# Minibinder replacements against a bacterial S4 domain protein

The target was a bacterial RNA-binding S4 domain-containing protein.

Target sequence: MEKPRLDKWLWQARLFKTRVLAAREIRAGHVRVNGGRVKPSRSLEQDDLLAIRREGFIQQLRIVDYAARRGPPKEAAMLYEETKATETARLDAAARHKAGTARAPAPAGRPDKRQRRNIRRSLGKG

Starting binder sequence: PSVDELASRSYRILQRAAEERRPLTEEERRELVSLFGEIARLKGASRKSIRNRFLTLAAFAGSADENEAFADELVDRVFQ

Every complex described here was modeled, so structures and binding outcomes alike are predictions, not measurements.

## Candidate 1

With binder Leu55 changed to His and Phe60 to Met, predicted binding deteriorated versus the reference, initially the starting design. Phe60 had nestled among target His30, Arg32, Ala51, Arg53 and Ile58, whereas Met60 met Leu49 and Gln60 in a different pose. Position 55 went from grazing target Asn34 and Gly35 to grazing Arg121 and Ser122. Losing the aromatic ring may have mattered, but neither replacement was tested alone.

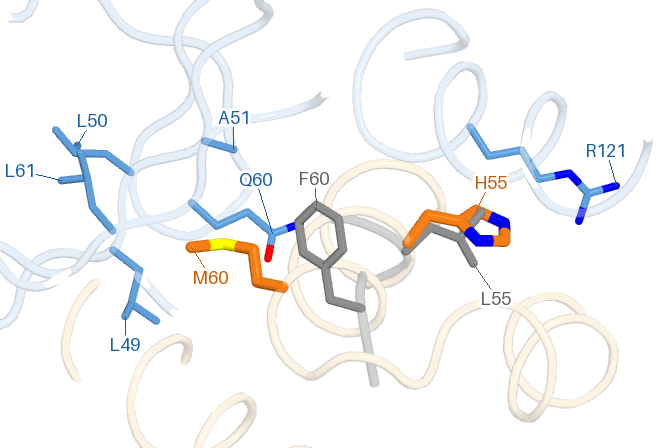
Phe60 to Met and Leu55 to His near target Leu49, Gln60 and Arg121, with the old binder laid onto the new pose (old side chains gray, new ones orange, target residues blue). The close-ups each come from a single predicted structure, whose polar contacts are dashed; only those that persist from model to model count as bonds in the text.

## Candidate 2

After Phe60 to Asn, predicted affinity was about level with the reference, which stayed. The binder docked differently, with Asn60 hydrogen bonding to target Gln60 and the Ile58 backbone and touching Ala85 and Ala89. These polar contacts may have offset the loss of the ring's packing.

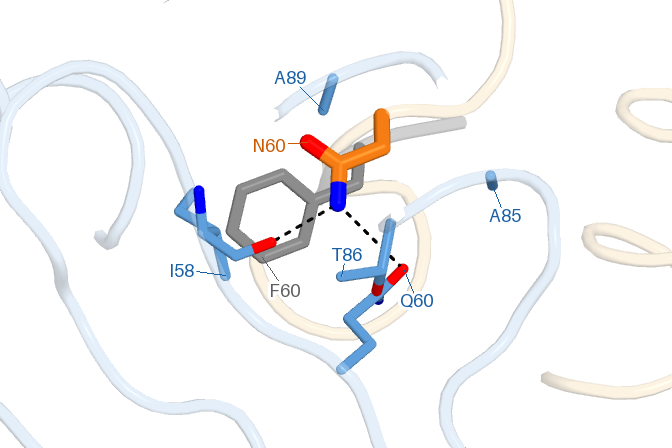
Phe60 to Asn near target Ile58, Gln60, Ala85 and Ala89, with the old binder laid onto the new pose.

## Candidate 3

Introduced into the reference, Ser8 to Gly produced no net change in computed binding and was not kept. This first-helix position loosened its contact with target Ala85. Elsewhere, binder Tyr11 reached target Ala89, binder Leu55 settled against target Gly35, and binder Glu19 formed a salt bridge with target Arg96, perhaps compensating.

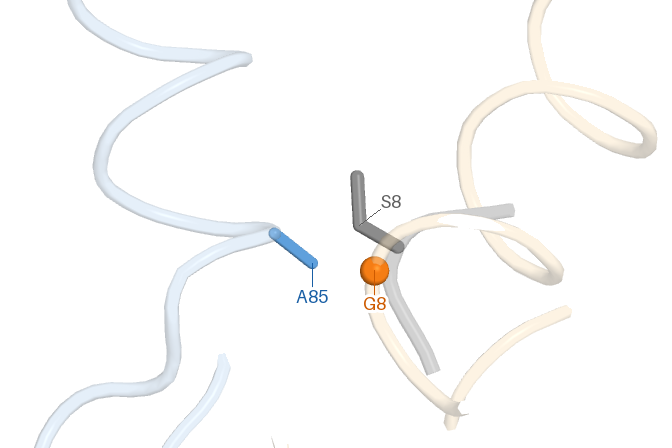
Ser8 to Gly beside target Ala85.

## Candidate 4

For Ser8 to Thr with Phe60 to Leu, the model expected binding to fall sharply. The pose changed: Thr8 left target Ala85 and only brushed Asn34, while Leu60 lay against target Ala51 and Gln60. Leucine offers neither a flat ring nor asparagine's hydrogen bonds, a possible explanation, though Thr8 could have shared the blame.

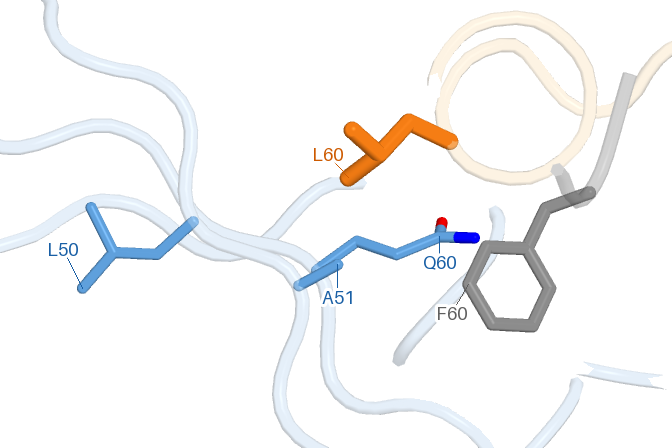
Phe60 to Leu near target Leu50, Ala51 and Gln60, with the old binder laid onto the new pose.

## Candidate 5

The model estimated that Asp4 to Glu with Ala59 to Met greatly diminished binding. Asp4 had skimmed target Thr83 and Lys84, and Ala59, in the third helix, had rested against target Arg32. The variant could not be placed reliably. Methionine may have been too long for that spot, although the pairing left the cause open.

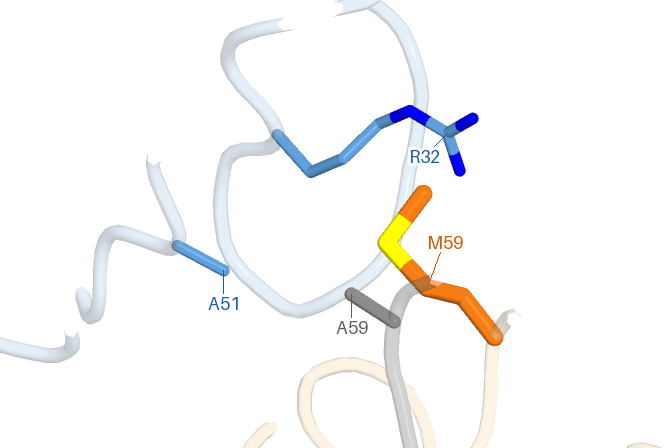
Ala59 to Met near target Arg32 and Ala51, with the variant laid onto the earlier pose.

## Candidate 6

Leu57 to Gln improved predicted binding, and this candidate became the reference. Both side chains made only glancing contact with target Gln60. Binder Tyr11 gained target Ala89 and binder Phe60 gained target Ile52, while binder Arg53 drew away from target Leu49. A polar amide may have suited this interface edge better than leucine, letting nearby aromatics settle in.

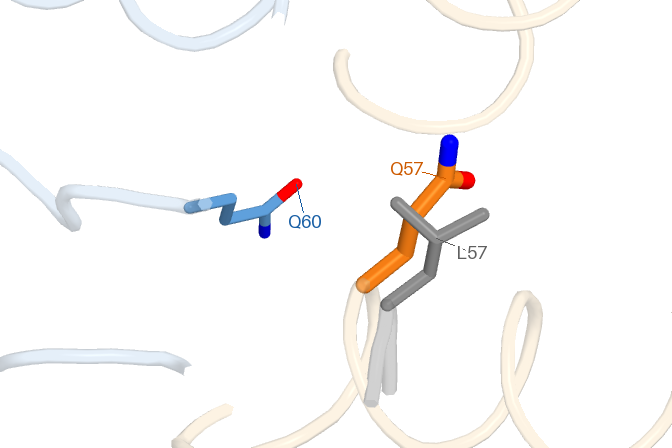
Leu57 to Gln beside target Gln60.

## Candidate 7

With Ala59 to Gln, predicted binding deteriorated severely versus the reference. Where alanine had fitted against target Arg32, glutamine left the binder without a dependable docking position. This lone replacement suggested that the helix lay too close to the target's strand to accommodate a long side chain.

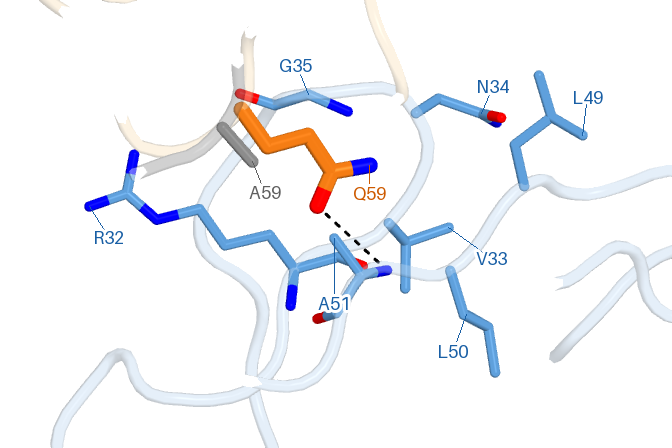
Ala59 to Gln near target Arg32, Asn34, Gly35, Leu49 and Ala51.

## Candidate 8

After Ala7 to Thr and Asn52 to Lys, predicted affinity rose above the reference, and both were carried forward. Ala7 had lacked steady contact, and Thr7 just reached target Ala85. Lys52, in the third helix, kept asparagine's contact with target Asn34, added Leu49 and hydrogen bonded to the Asp47 backbone. Lysine's reach offered a plausible explanation, but its contribution was not isolated.

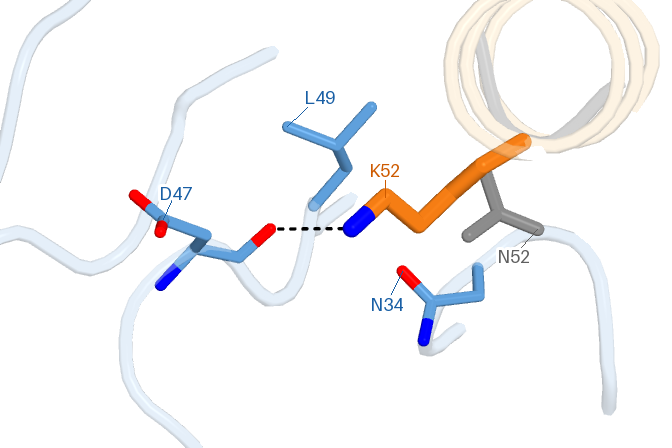
Asn52 to Lys near target Asn34, Asp47 and Leu49.

## Candidate 9

Introduced together, Thr7 to Ser and Ser8 to Tyr produced a loss in computed binding, leaving the reference unchanged. Position 7 still grazed target Ala85. Tyr8 went well beyond serine's light touch there, lying along target Ala85, Thr88 and Ala89 and hydrogen bonding to Asp92. These added contacts did not explain the decline.

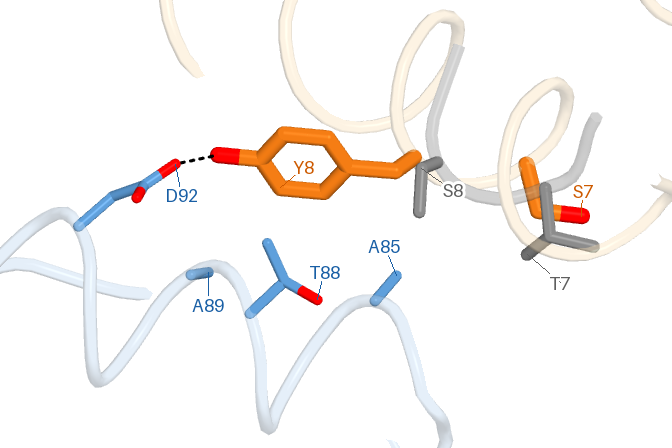
Ser8 to Tyr and Thr7 to Ser near target Ala85, Thr88, Ala89 and Asp92.

## Candidate 10

For Gln15 to Tyr, the model expected binding to drop steeply. Gln15, in the first helix, had skirted target Gly56, Phe57 and Ile58. Tyr15 instead met target Leu49, Gln60 and Thr83 in another pose, suggesting that the original arrangement had no room for a bulky ring.

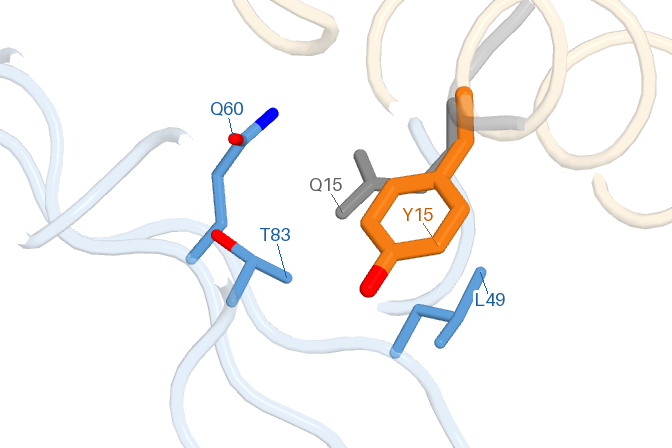
Gln15 to Tyr near target Leu49, Gln60 and Thr83, with the old binder laid onto the new pose.

## Candidate 11

The model estimated that Thr56 to Ser with Ala59 to Val weakened binding. Ser56 preserved threonine's contact with target Leu49. Val59 still touched target Arg32 and added Gly35, but the backbone hydrogen bond that Ala59 made to Arg32 in the reference was gone. Branching may have disturbed that close fit, though the lost threonine methyl could also have counted.

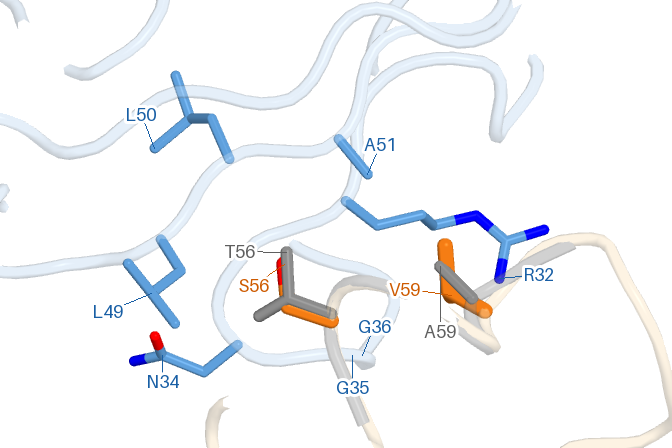
Thr56 to Ser and Ala59 to Val near target Arg32, Gly35 and Leu49.

## Candidate 12

Ser8 to Leu did essentially nothing to predicted binding and was not adopted. Leucine pressed against target Ala85 and Thr88, where serine had only brushed Ala85, and binder Arg12 gained a salt bridge to target Asp92. With glycine also neutral, packing at position 8 seemed to matter little.

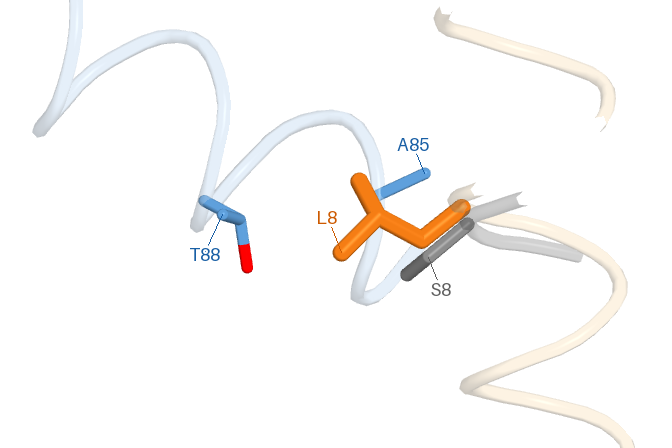
Ser8 to Leu beside target Ala85 and Thr88.

## Candidate 13

With Asp4 to Lys and Thr56 to Leu, predicted binding fell far below the reference. Asp4 had sat against target Lys84 and Thr56 against target Leu49, but the variant yielded no trustworthy complex. Repulsion between the lysines, crowding by the larger leucine, or both could have been responsible.

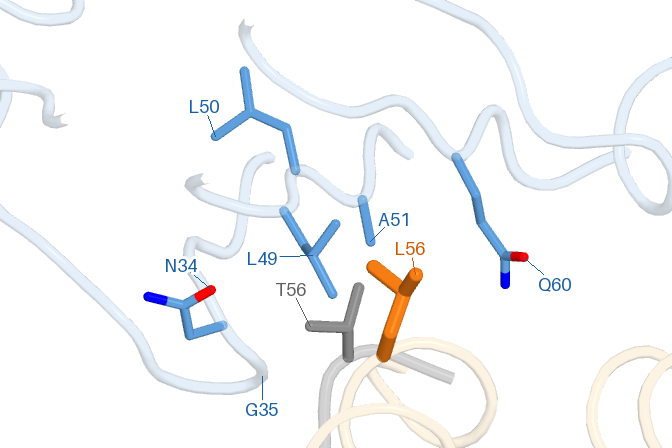
Thr56 to Leu near target Asn34, Gly35, Leu49 and Ala51.

## Candidate 14

After Arg53 to Asn and Leu55 to Asn, predicted affinity was retained, and the reference stayed. Before and after, position 53 only grazed target Leu49, and position 55 target Asn34 and Gly35. Both third-helix positions appeared peripheral enough to accept a small polar side chain.

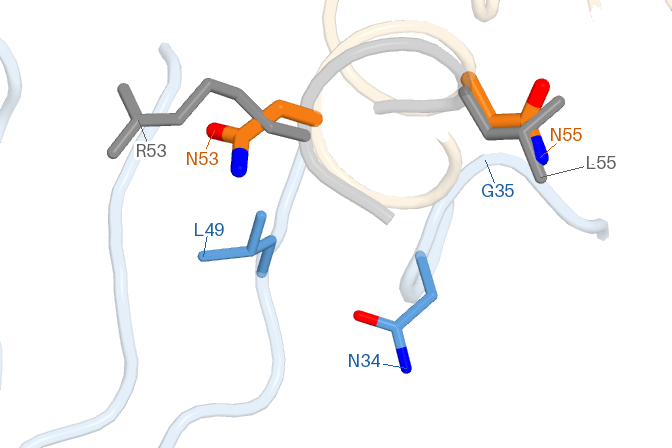
Leu55 to Asn and Arg53 to Asn near target Asn34, Gly35 and Leu49.

## Candidate 15

Introduced into the reference, Gln15 to Asn left computed binding about the same and was not kept. The shorter amide lost the faint contacts with target Gly56 and Phe57 but still brushed Ile58. Considering the tyrosine result, avoiding bulk here seemed more important than making contact.

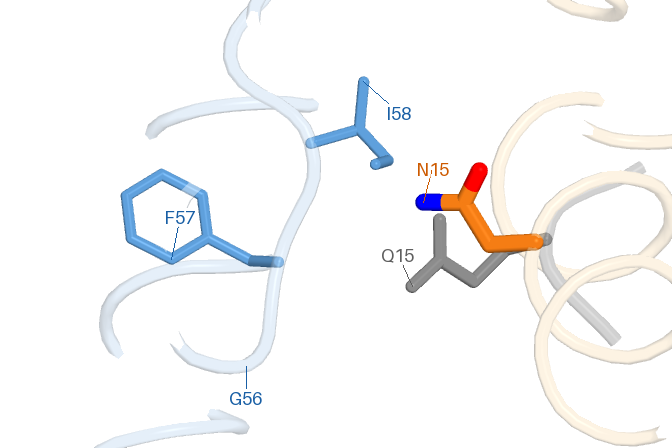
Gln15 to Asn near target Gly56, Phe57 and Ile58.

## Candidate 16

For Lys52 to Glu with Ala59 to Asn, the model expected binding to fall drastically. No credible pose remained to support Lys52's contacts with target Asn34, Asp47 and Leu49, or Ala59's with Arg32. Glutamate may have been repelled by target Asp47, and asparagine may have crowded the strand. The two effects could not be separated.

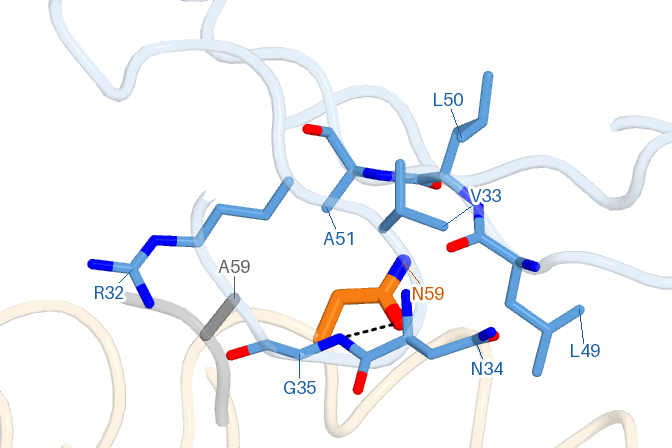
Ala59 to Asn near target Arg32, Asn34, Gly35, Leu49 and Ala51.

## Candidate 17

The model estimated that Arg53 to Lys did not change binding appreciably, so the reference stood. Lysine kept the positive charge and the marginal contact with target Leu49, consistent with a tolerant position at the rim.

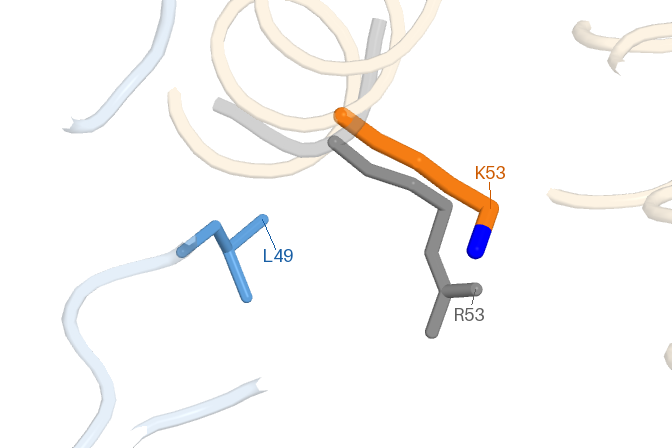
Arg53 to Lys beside target Leu49.

## Candidate 18

Gln57 to Asp greatly reduced predicted binding and was dropped. Glutamine had by then rested against target Gln60, and aspartate hydrogen bonded to it instead. That contact did not explain the loss, though the cost of shielding a charge from water, or aspartate's poor fit in helices, might.

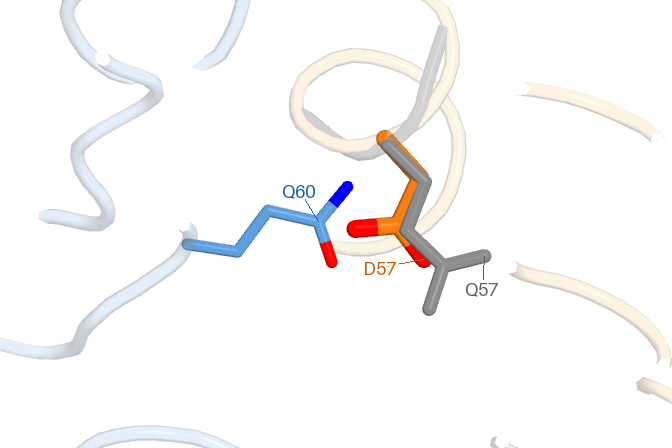
Gln57 to Asp beside target Gln60.

## What the predictions favored

The best design was candidate 8, carrying Ala7 to Thr, Asn52 to Lys and Leu57 to Gln. Its complex was modeled with confidence, and its predicted binding was far better than the starting design's.

Final binder sequence: PSVDELTSRSYRILQRAAEERRPLTEEERRELVSLFGEIARLKGASRKSIRKRFLTQAAFAGSADENEAFADELVDRVFQ

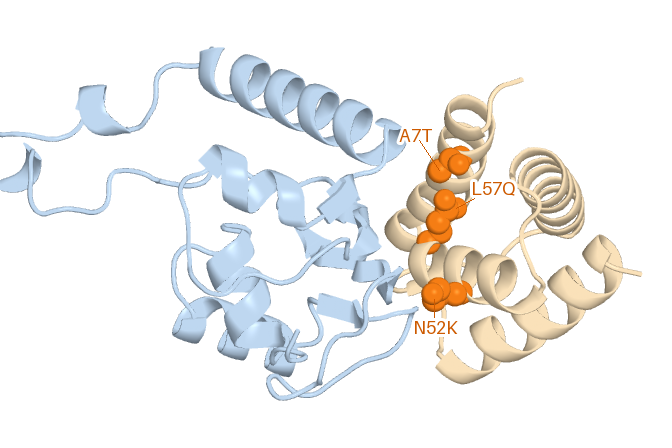
The final complex, with the target pale blue, the binder pale orange and side chains that differ from the start as orange spheres.

The predictions favored two aromatic anchors on the binder. Phe60 lay among target His30, Arg32, Ala51, Ile52, Arg53 and Ile58, and every candidate replacing it changed pose, even the asparagine variant that held level. Tyr11, never varied, contacted target Ile58, Gln60, Ala85 and Ala89 and hydrogen bonded to the Ile58 backbone.

Along the binder's third helix, they favored tiny Ala59 against target Arg32, neutral polar Gln57 beside target Gln60, compact Thr56 on target Leu49, and long, positive Lys52 reaching the target's Asp47 backbone. In the first helix, Asp4 suited target Lys84. The evidence for positions 4, 52 and 56 came only from paired replacements.

The clearest things to avoid were a larger side chain at binder position 59, a bulky ring at 15 and aspartate at 57. Positions 8, 53 and 55 tolerated some variety, but extra contacts at position 8 brought no predicted gain.